An antibody Fv against an actinomycete TfoX/Sxy family protein

The binder covers a surface of strands and adjoining loops on the target, a TfoX/Sxy family protein from Actinomycetes, of which the sequence here may be a single domain. Methionines, aromatic rings and glycines lie among several lysines and arginines. Every structure and every change in binding described here comes from computer prediction, and none from measurement.

Target sequence: MGDDTADRIRAMLPVPWREKAMFGGLSFMVDDKMLLNVRRGGDLLVRVDPERSEKLVAEHGVAVAEMGAGRSMGPSWLTVPAEQFAGDEQLRVWLDEALAFNRQAVAHPRRRR

Starting heavy and light variable domains: VH: EVQLVESGGGLIQPGGSLRLSCVVSGFTLDDSFISWIRQAPGKGLEWVSVIASGTGAAYADSVKGRFTISRDSSQNTLYLQMNSLRAEDTAVYYCARIFGEIVAWGQGTLVTVSS VL: DIQMTQSPSPLSASVGDRVTITCQASQDISIFLNWYQQKPGKAPKLLIHDATSLEAGVPSRFSGSGSGTDFTFTISSLQPEDIATYYCQQDYSPPSTFGGGTKVEIK

Numbering is sequential along each chain and follows no antibody scheme. Binder residues are labelled heavy or light, and unlabelled residues belong to the target. Each variant is built on and compared with the best design so far, called the reference, which at first is the starting Fv.

Variant 1. Heavy S53D/light F32H changes both chains. Heavy S53, in CDR-H2, lies against W77 and makes a backbone hydrogen bond with it, while light F32, in CDR-L1, covers A21, M22, G24 and G25. The pair is predicted to be damaging. Heavy D53 gains a salt bridge to R47 and still contacts and hydrogen bonds to W77, though the backbone bond is gone. Light H32 keeps the same neighbours, but light S30 leaves R40. Added polarity against these largely nonpolar surfaces may cost more than the salt bridge returns.

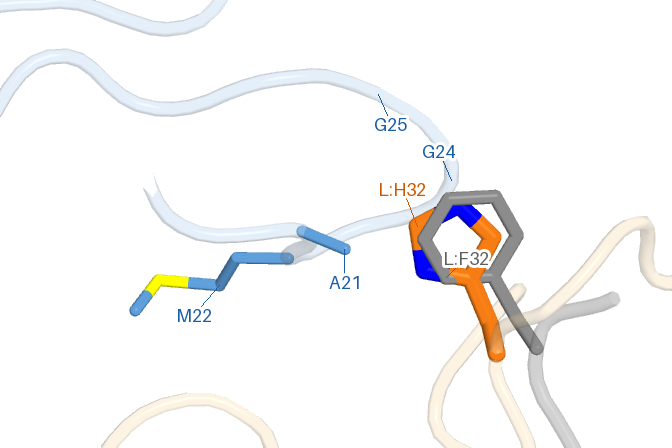
Light F32H beside target A21, M22, G24 and G25, with the old side chain gray, the new one orange and target residues blue. Only one of the repeated predictions is pictured each time, with dashes for its possible hydrogen bonds; the text counts only contacts that most of the models share.

Variant 2. Heavy I98L/light S30R replaces a CDR-H3 isoleucine that rests on F23 and a CDR-L1 serine that touches R40. The prediction is severely damaging, and the Fv has no reliable placement on the target. An arginine facing R40 would bring like charges together, which is a plausible cause, although the altered branching at heavy 98 could also contribute.

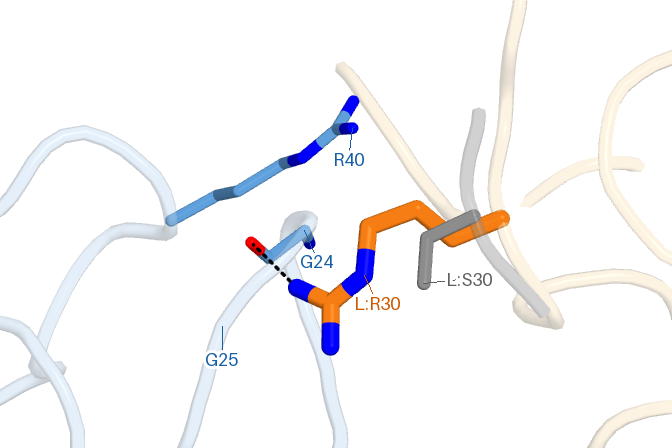
Light S30R with target G24, G25 and R40.

Variant 3. In heavy E101A/light D91L, the CDR-H3 glutamate starts in a salt bridge with K20, and the CDR-L3 aspartate shares a backbone hydrogen bond with F23. Together the substitutions are predicted to be highly damaging. Light L91 preserves the backbone bond, but heavy A101 has no lasting contact and heavy F99 comes off M22. Giving up the salt bridge with nothing in its place may explain the loss, as may a disturbance of CDR-L3 by the leucine.

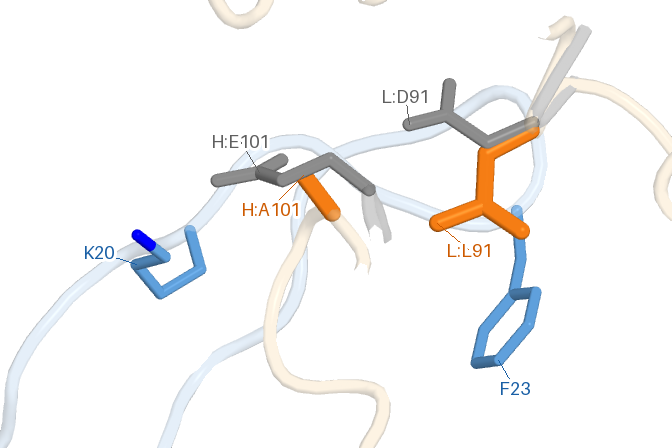
Light D91L and heavy E101A near target K20 and F23.

Variant 4. Heavy V50T/light Y92R alters a CDR-H2 valine in contact with M67 and a CDR-L3 tyrosine that lies on G24, bonded to it backbone to backbone. This combination is predicted to be very damaging, and the position of the Fv becomes uncertain. Threonine would set a hydroxyl against a methionine, and arginine would add positive charge near R39 and R40. Either could be responsible.

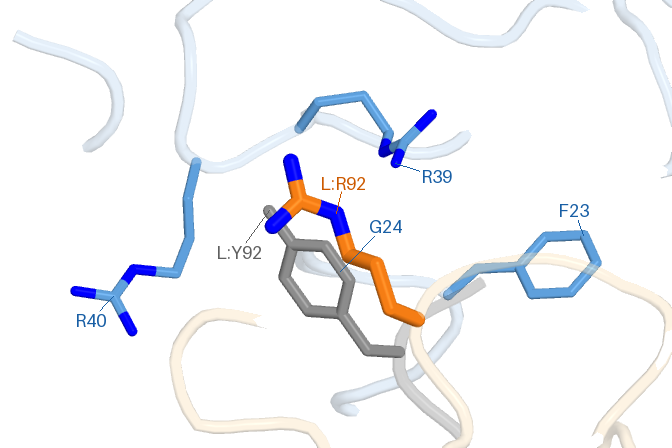
Light Y92R with target F23, G24, R39 and R40.

Variant 5. Light F32Q/Y92I exchanges the two aromatic residues over the target loop around G24. Light F32 spans A21, M22, G24 and G25, and light Y92 both covers G24 and bonds to its backbone. A strongly damaging effect is predicted. Light Q32 reaches only M22 and G24. Light I92 still touches G24 but loses the backbone bond, and the one from light D91 to F23 goes too. Glycines leave the main chain exposed, so flat rings probably fit here better than a flexible amide paired with a β-branched side chain.

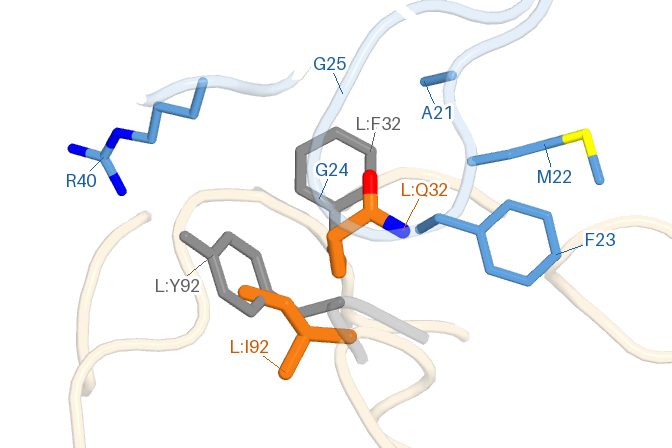
Light F32Q/Y92I with target A21, M22, F23, G24, G25 and R40.

Variant 6. Light S30R/Y92W revisits the serine next to R40 and the tyrosine on G24. It is predicted to be severely damaging, and no dependable complex emerges. Light S30R has now accompanied this result with two different partners, which strengthens the suspicion of repulsion from R40. The larger ring of tryptophan cannot be judged separately.

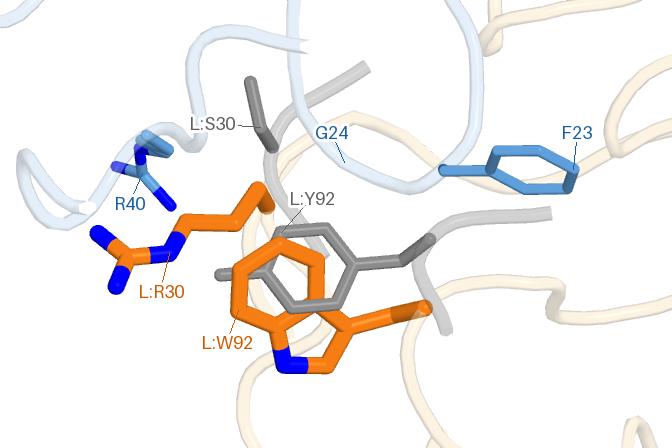
Light Y92W/S30R laid onto the reference pose, with target F23, G24 and R40.

Variant 7. Heavy G56A adds a methyl group to a CDR-H2 glycine that only grazes M67, S72, M73 and G74. On its own, this is predicted to be damaging. Heavy A56 settles against M73 and heavy D31 moves closer to R47, but heavy S53 loses its backbone hydrogen bond to W77. Glycine may allow a loop shape or a close approach that even alanine disturbs.

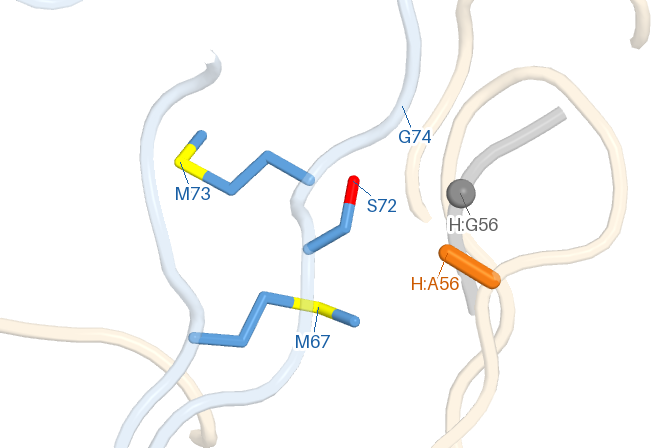
Heavy G56A next to target M67, S72, M73 and G74.

Variant 8. Light Y92N puts a small amide in place of the ring that covers G24 and whose residue bonds to the G24 backbone. The substitution is predicted to be tolerated, with essentially no change, and the reference keeps its tyrosine. Light N92 holds the backbone bond and adds a hydrogen bond to R40, while the packing on G24 and the backbone bond from light P94 to G68 disappear. The gain and losses seem to cancel, so a ring is not essential at this position.

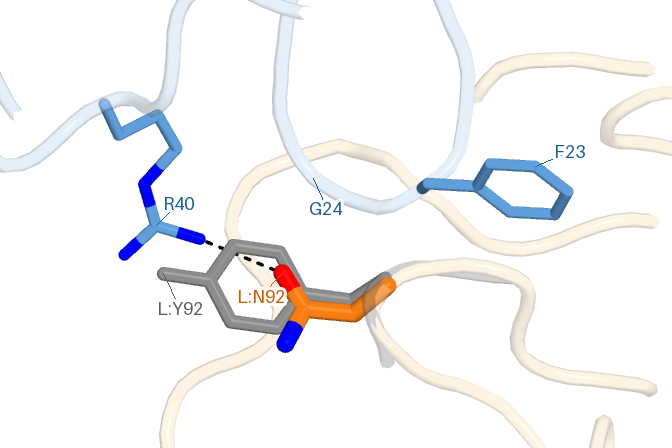
Light Y92N with target F23, G24 and R40.

Variant 9. Heavy S53V/I98T changes the serine bonded to W77 and the isoleucine on F23. The outcome is predicted to be highly damaging, with the Fv no longer convincingly placed. A branched valine might crowd W77, and threonine offers F23 a smaller, more polar surface. Both substitutions at heavy 98 have come with large losses, but neither was made alone.

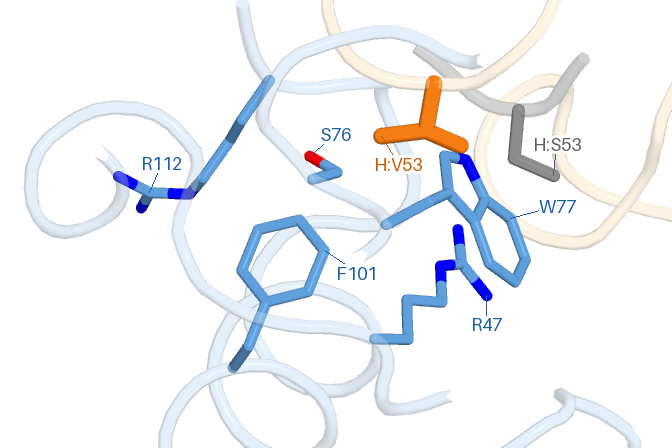
Heavy S53V with target R47, S76, W77, F101 and R112.

Variant 10. Heavy E101L/light S30D removes the glutamate paired with K20 and replaces the serine touching R40. The pair is predicted to be advantageous and becomes the reference. Heavy L101 lies against R18, K20 and M29, and both it and heavy G100 make backbone hydrogen bonds with K20. Light D30 forms a salt bridge with R40. Heavy F99 shifts from K20 and M29 to F23, and heavy V50 leaves M67. Leucine probably suits the methionine and the aliphatic stems of arginine and lysine, a surface that alanine did not engage in variant 3, while aspartate complements the charge of R40. The two contributions cannot be separated.

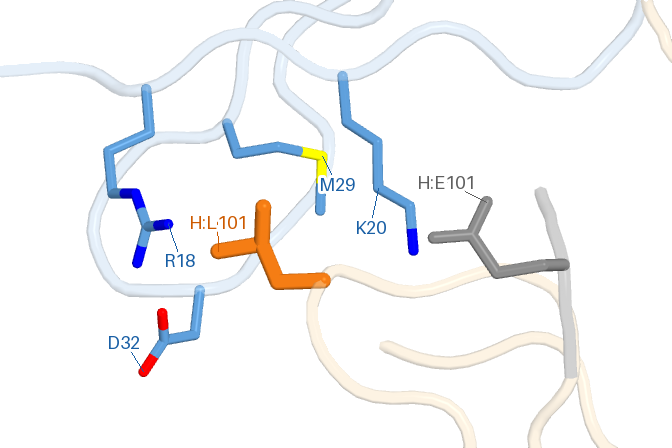
Heavy E101L, with the earlier binder laid onto the new pose, beside target R18, K20, M29 and D32.

Variant 11. Heavy T28S/G100D combines a CDR-H1 position that has no persistent target contact with the CDR-H3 glycine bonded to K20 through the backbone. Prediction finds the combination advantageous, and both substitutions are carried forward. Heavy S28 remains out of contact and heavy D100 keeps the same bond, so the contacts do not explain the gain. Extra negative charge near a basic surface, or a less flexible CDR-H3, might help.

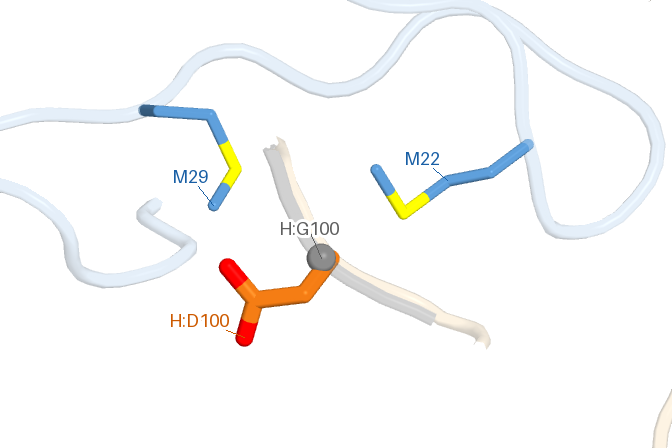
Heavy G100D near target M22 and M29.

Variant 12. Heavy S53M/Y59Q makes two changes in CDR-H2. In the current reference heavy S53 hydrogen bonds to W77 through backbone and side chain, and heavy Y59 just brushes R71. The variant is predicted to be strongly damaging. Heavy M53 keeps the backbone bond and contacts M34, R47 and W77, and heavy Q59 makes a backbone hydrogen bond with R71. Heavy W47 meets R71, heavy D61 forms a salt bridge with it, and heavy V50 returns to M67, while heavy D31 loses its packing on R47. These mostly added contacts do not account for the result, though methionine may be too bulky for the site.

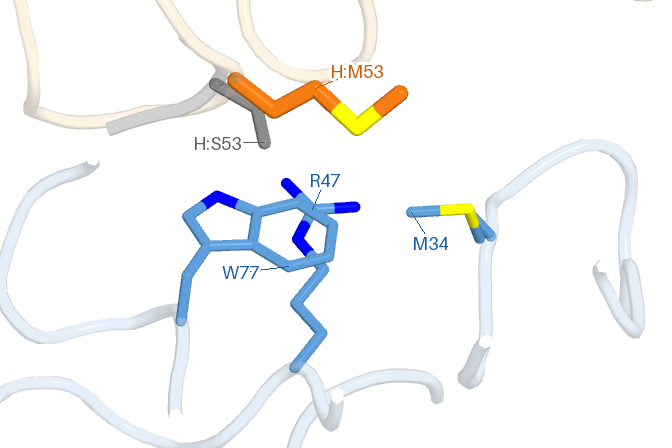
Heavy S53M among target M34, R47 and W77.

Variant 13. Heavy S53A removes only the hydroxyl from the serine that hydrogen bonds to W77. This is predicted to be advantageous, and the reference now carries it. Heavy A53 keeps the backbone bond and sits against the tryptophan. Heavy V50 and heavy A58 meet M67, heavy W47 meets R71, and heavy K64 no longer lies near that like charge, although heavy D31 loses its packing on R47. Several of these shifts also occurred in variant 12, so the likelier explanation is that a compact nonpolar side chain fits W77 well.

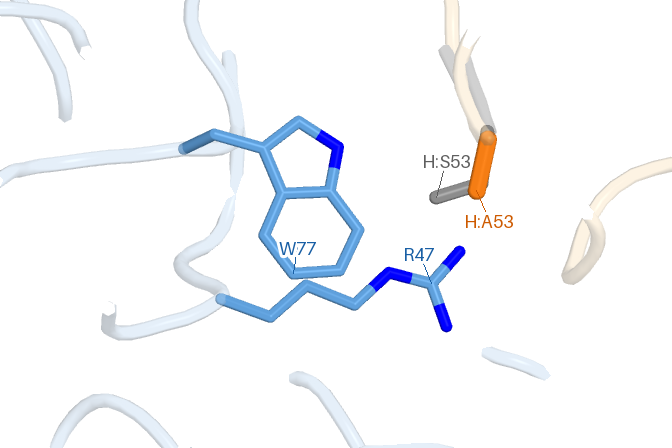
Heavy S53A with target R47 and W77.

Variant 14. Heavy Y59M/light D50S changes two peripheral residues, the tyrosine skimming R71 and a CDR-L2 aspartate skimming A21. The pair is predicted to be tolerated, with no clear gain or loss, and is not carried forward. Both new side chains stay marginal. Light D91 gains contact with M22 and a backbone bond to G24, while heavy A58 leaves M67. Neither substituted position appears to contribute much.

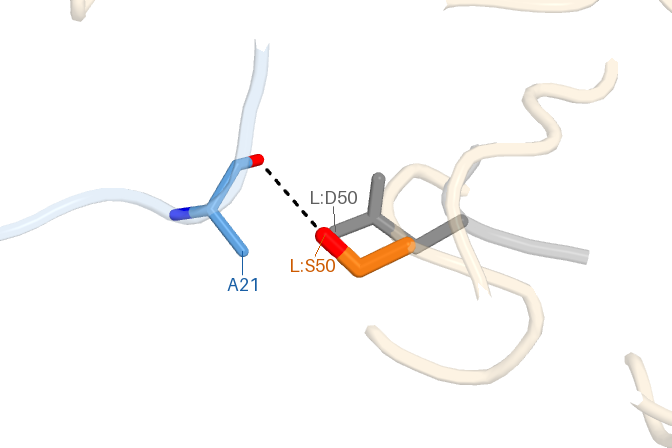
Light D50S near target A21.

Variant 15. Heavy A53P/I102D replaces the alanine on W77 and a CDR-H3 isoleucine that scarcely reaches K20. Predicted binding is about the same, so the pair is tolerated and the reference stands. Heavy P53 retains the packing and backbone bond with W77, consistent with a preference for a compact nonpolar residue. Heavy D102 forms no salt bridge with K20. Packing is lost between heavy W47 and R71, heavy A52 and M73, and heavy L101 and K20, at little apparent cost.

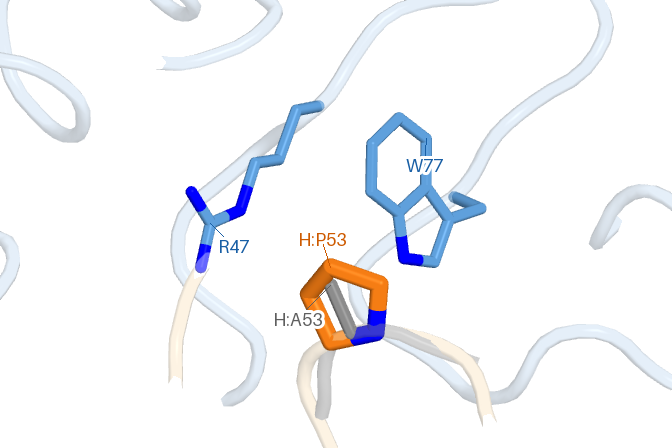
Heavy A53P with target R47 and W77.

Variant 16. Heavy F33K substitutes the CDR-H1 phenylalanine nestled among F23, M67, M73 and W77. This single change is predicted to be severely damaging and leaves the binding orientation unresolved. Lysine would remove the ring from an aromatic and methionine cluster and bury a charge with no partner, which most likely undermines the core of the interface.

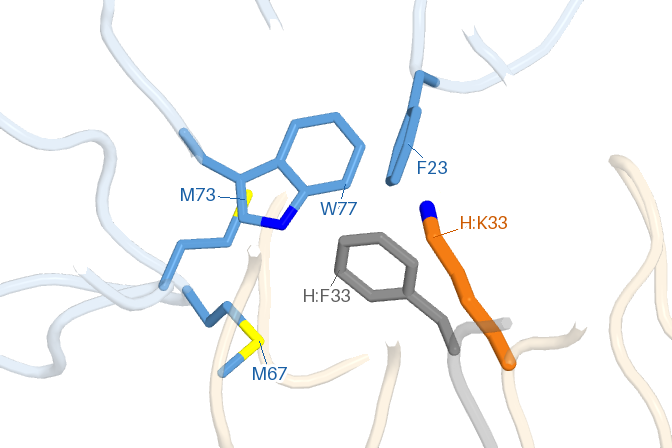
Heavy F33K laid onto the reference pose, with target F23, M67, M73 and W77.

The best design overall is variant 13, which carries heavy T28S/S53A/G100D/E101L and light S30D. Its modelled interface is confident, and its predicted binding is far better than that of the starting Fv.

Final sequences: VH: EVQLVESGGGLIQPGGSLRLSCVVSGFSLDDSFISWIRQAPGKGLEWVSVIAAGTGAAYADSVKGRFTISRDSSQNTLYLQMNSLRAEDTAVYYCARIFDLIVAWGQGTLVTVSS VL: DIQMTQSPSPLSASVGDRVTITCQASQDIDIFLNWYQQKPGKAPKLLIHDATSLEAGVPSRFSGSGSGTDFTFTISSLQPEDIATYYCQQDYSPPSTFGGGTKVEIK

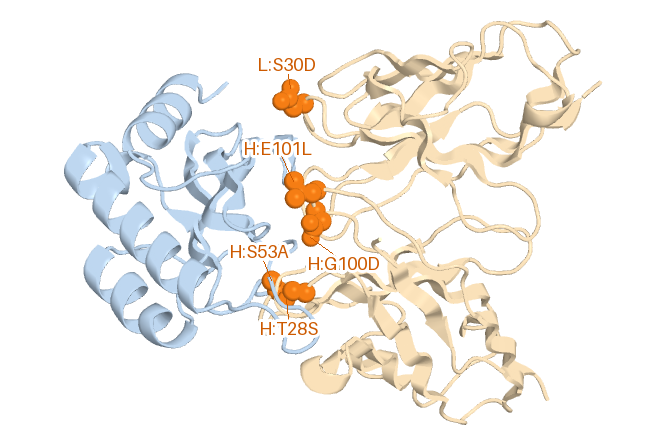
The whole final complex, with the target pale blue, the binder pale orange and the side chains that differ from the start as orange spheres.

Against this target, the predictions favor a nonpolar core with acidic residues around it. The clearest preferences come from single substitutions: keep the aromatic ring of heavy F33 among F23, M67, M73 and W77, keep glycine at heavy 56, and place a compact nonpolar residue at heavy 53 against W77. Alanine does best there, and proline is tolerated in a pair.

Paired substitutions suggest leucine at heavy 101 for the R18, K20 and M29 surface, an acid at light 30 for R40, and retention of the light F32 ring over A21 to G25. Light 92 accepts tyrosine or asparagine, both of which keep the backbone bond to G24. The final model also pairs heavy D31 with R47 and light D1 with R71, though neither position was varied.

The predictions disfavor lysine in the nonpolar core and, less certainly, arginine near R40, a larger or charged side chain at heavy 53, and changes to heavy I98. They also caution against judging a substitution by its new contacts alone, since several variants that add contacts are predicted to bind less well.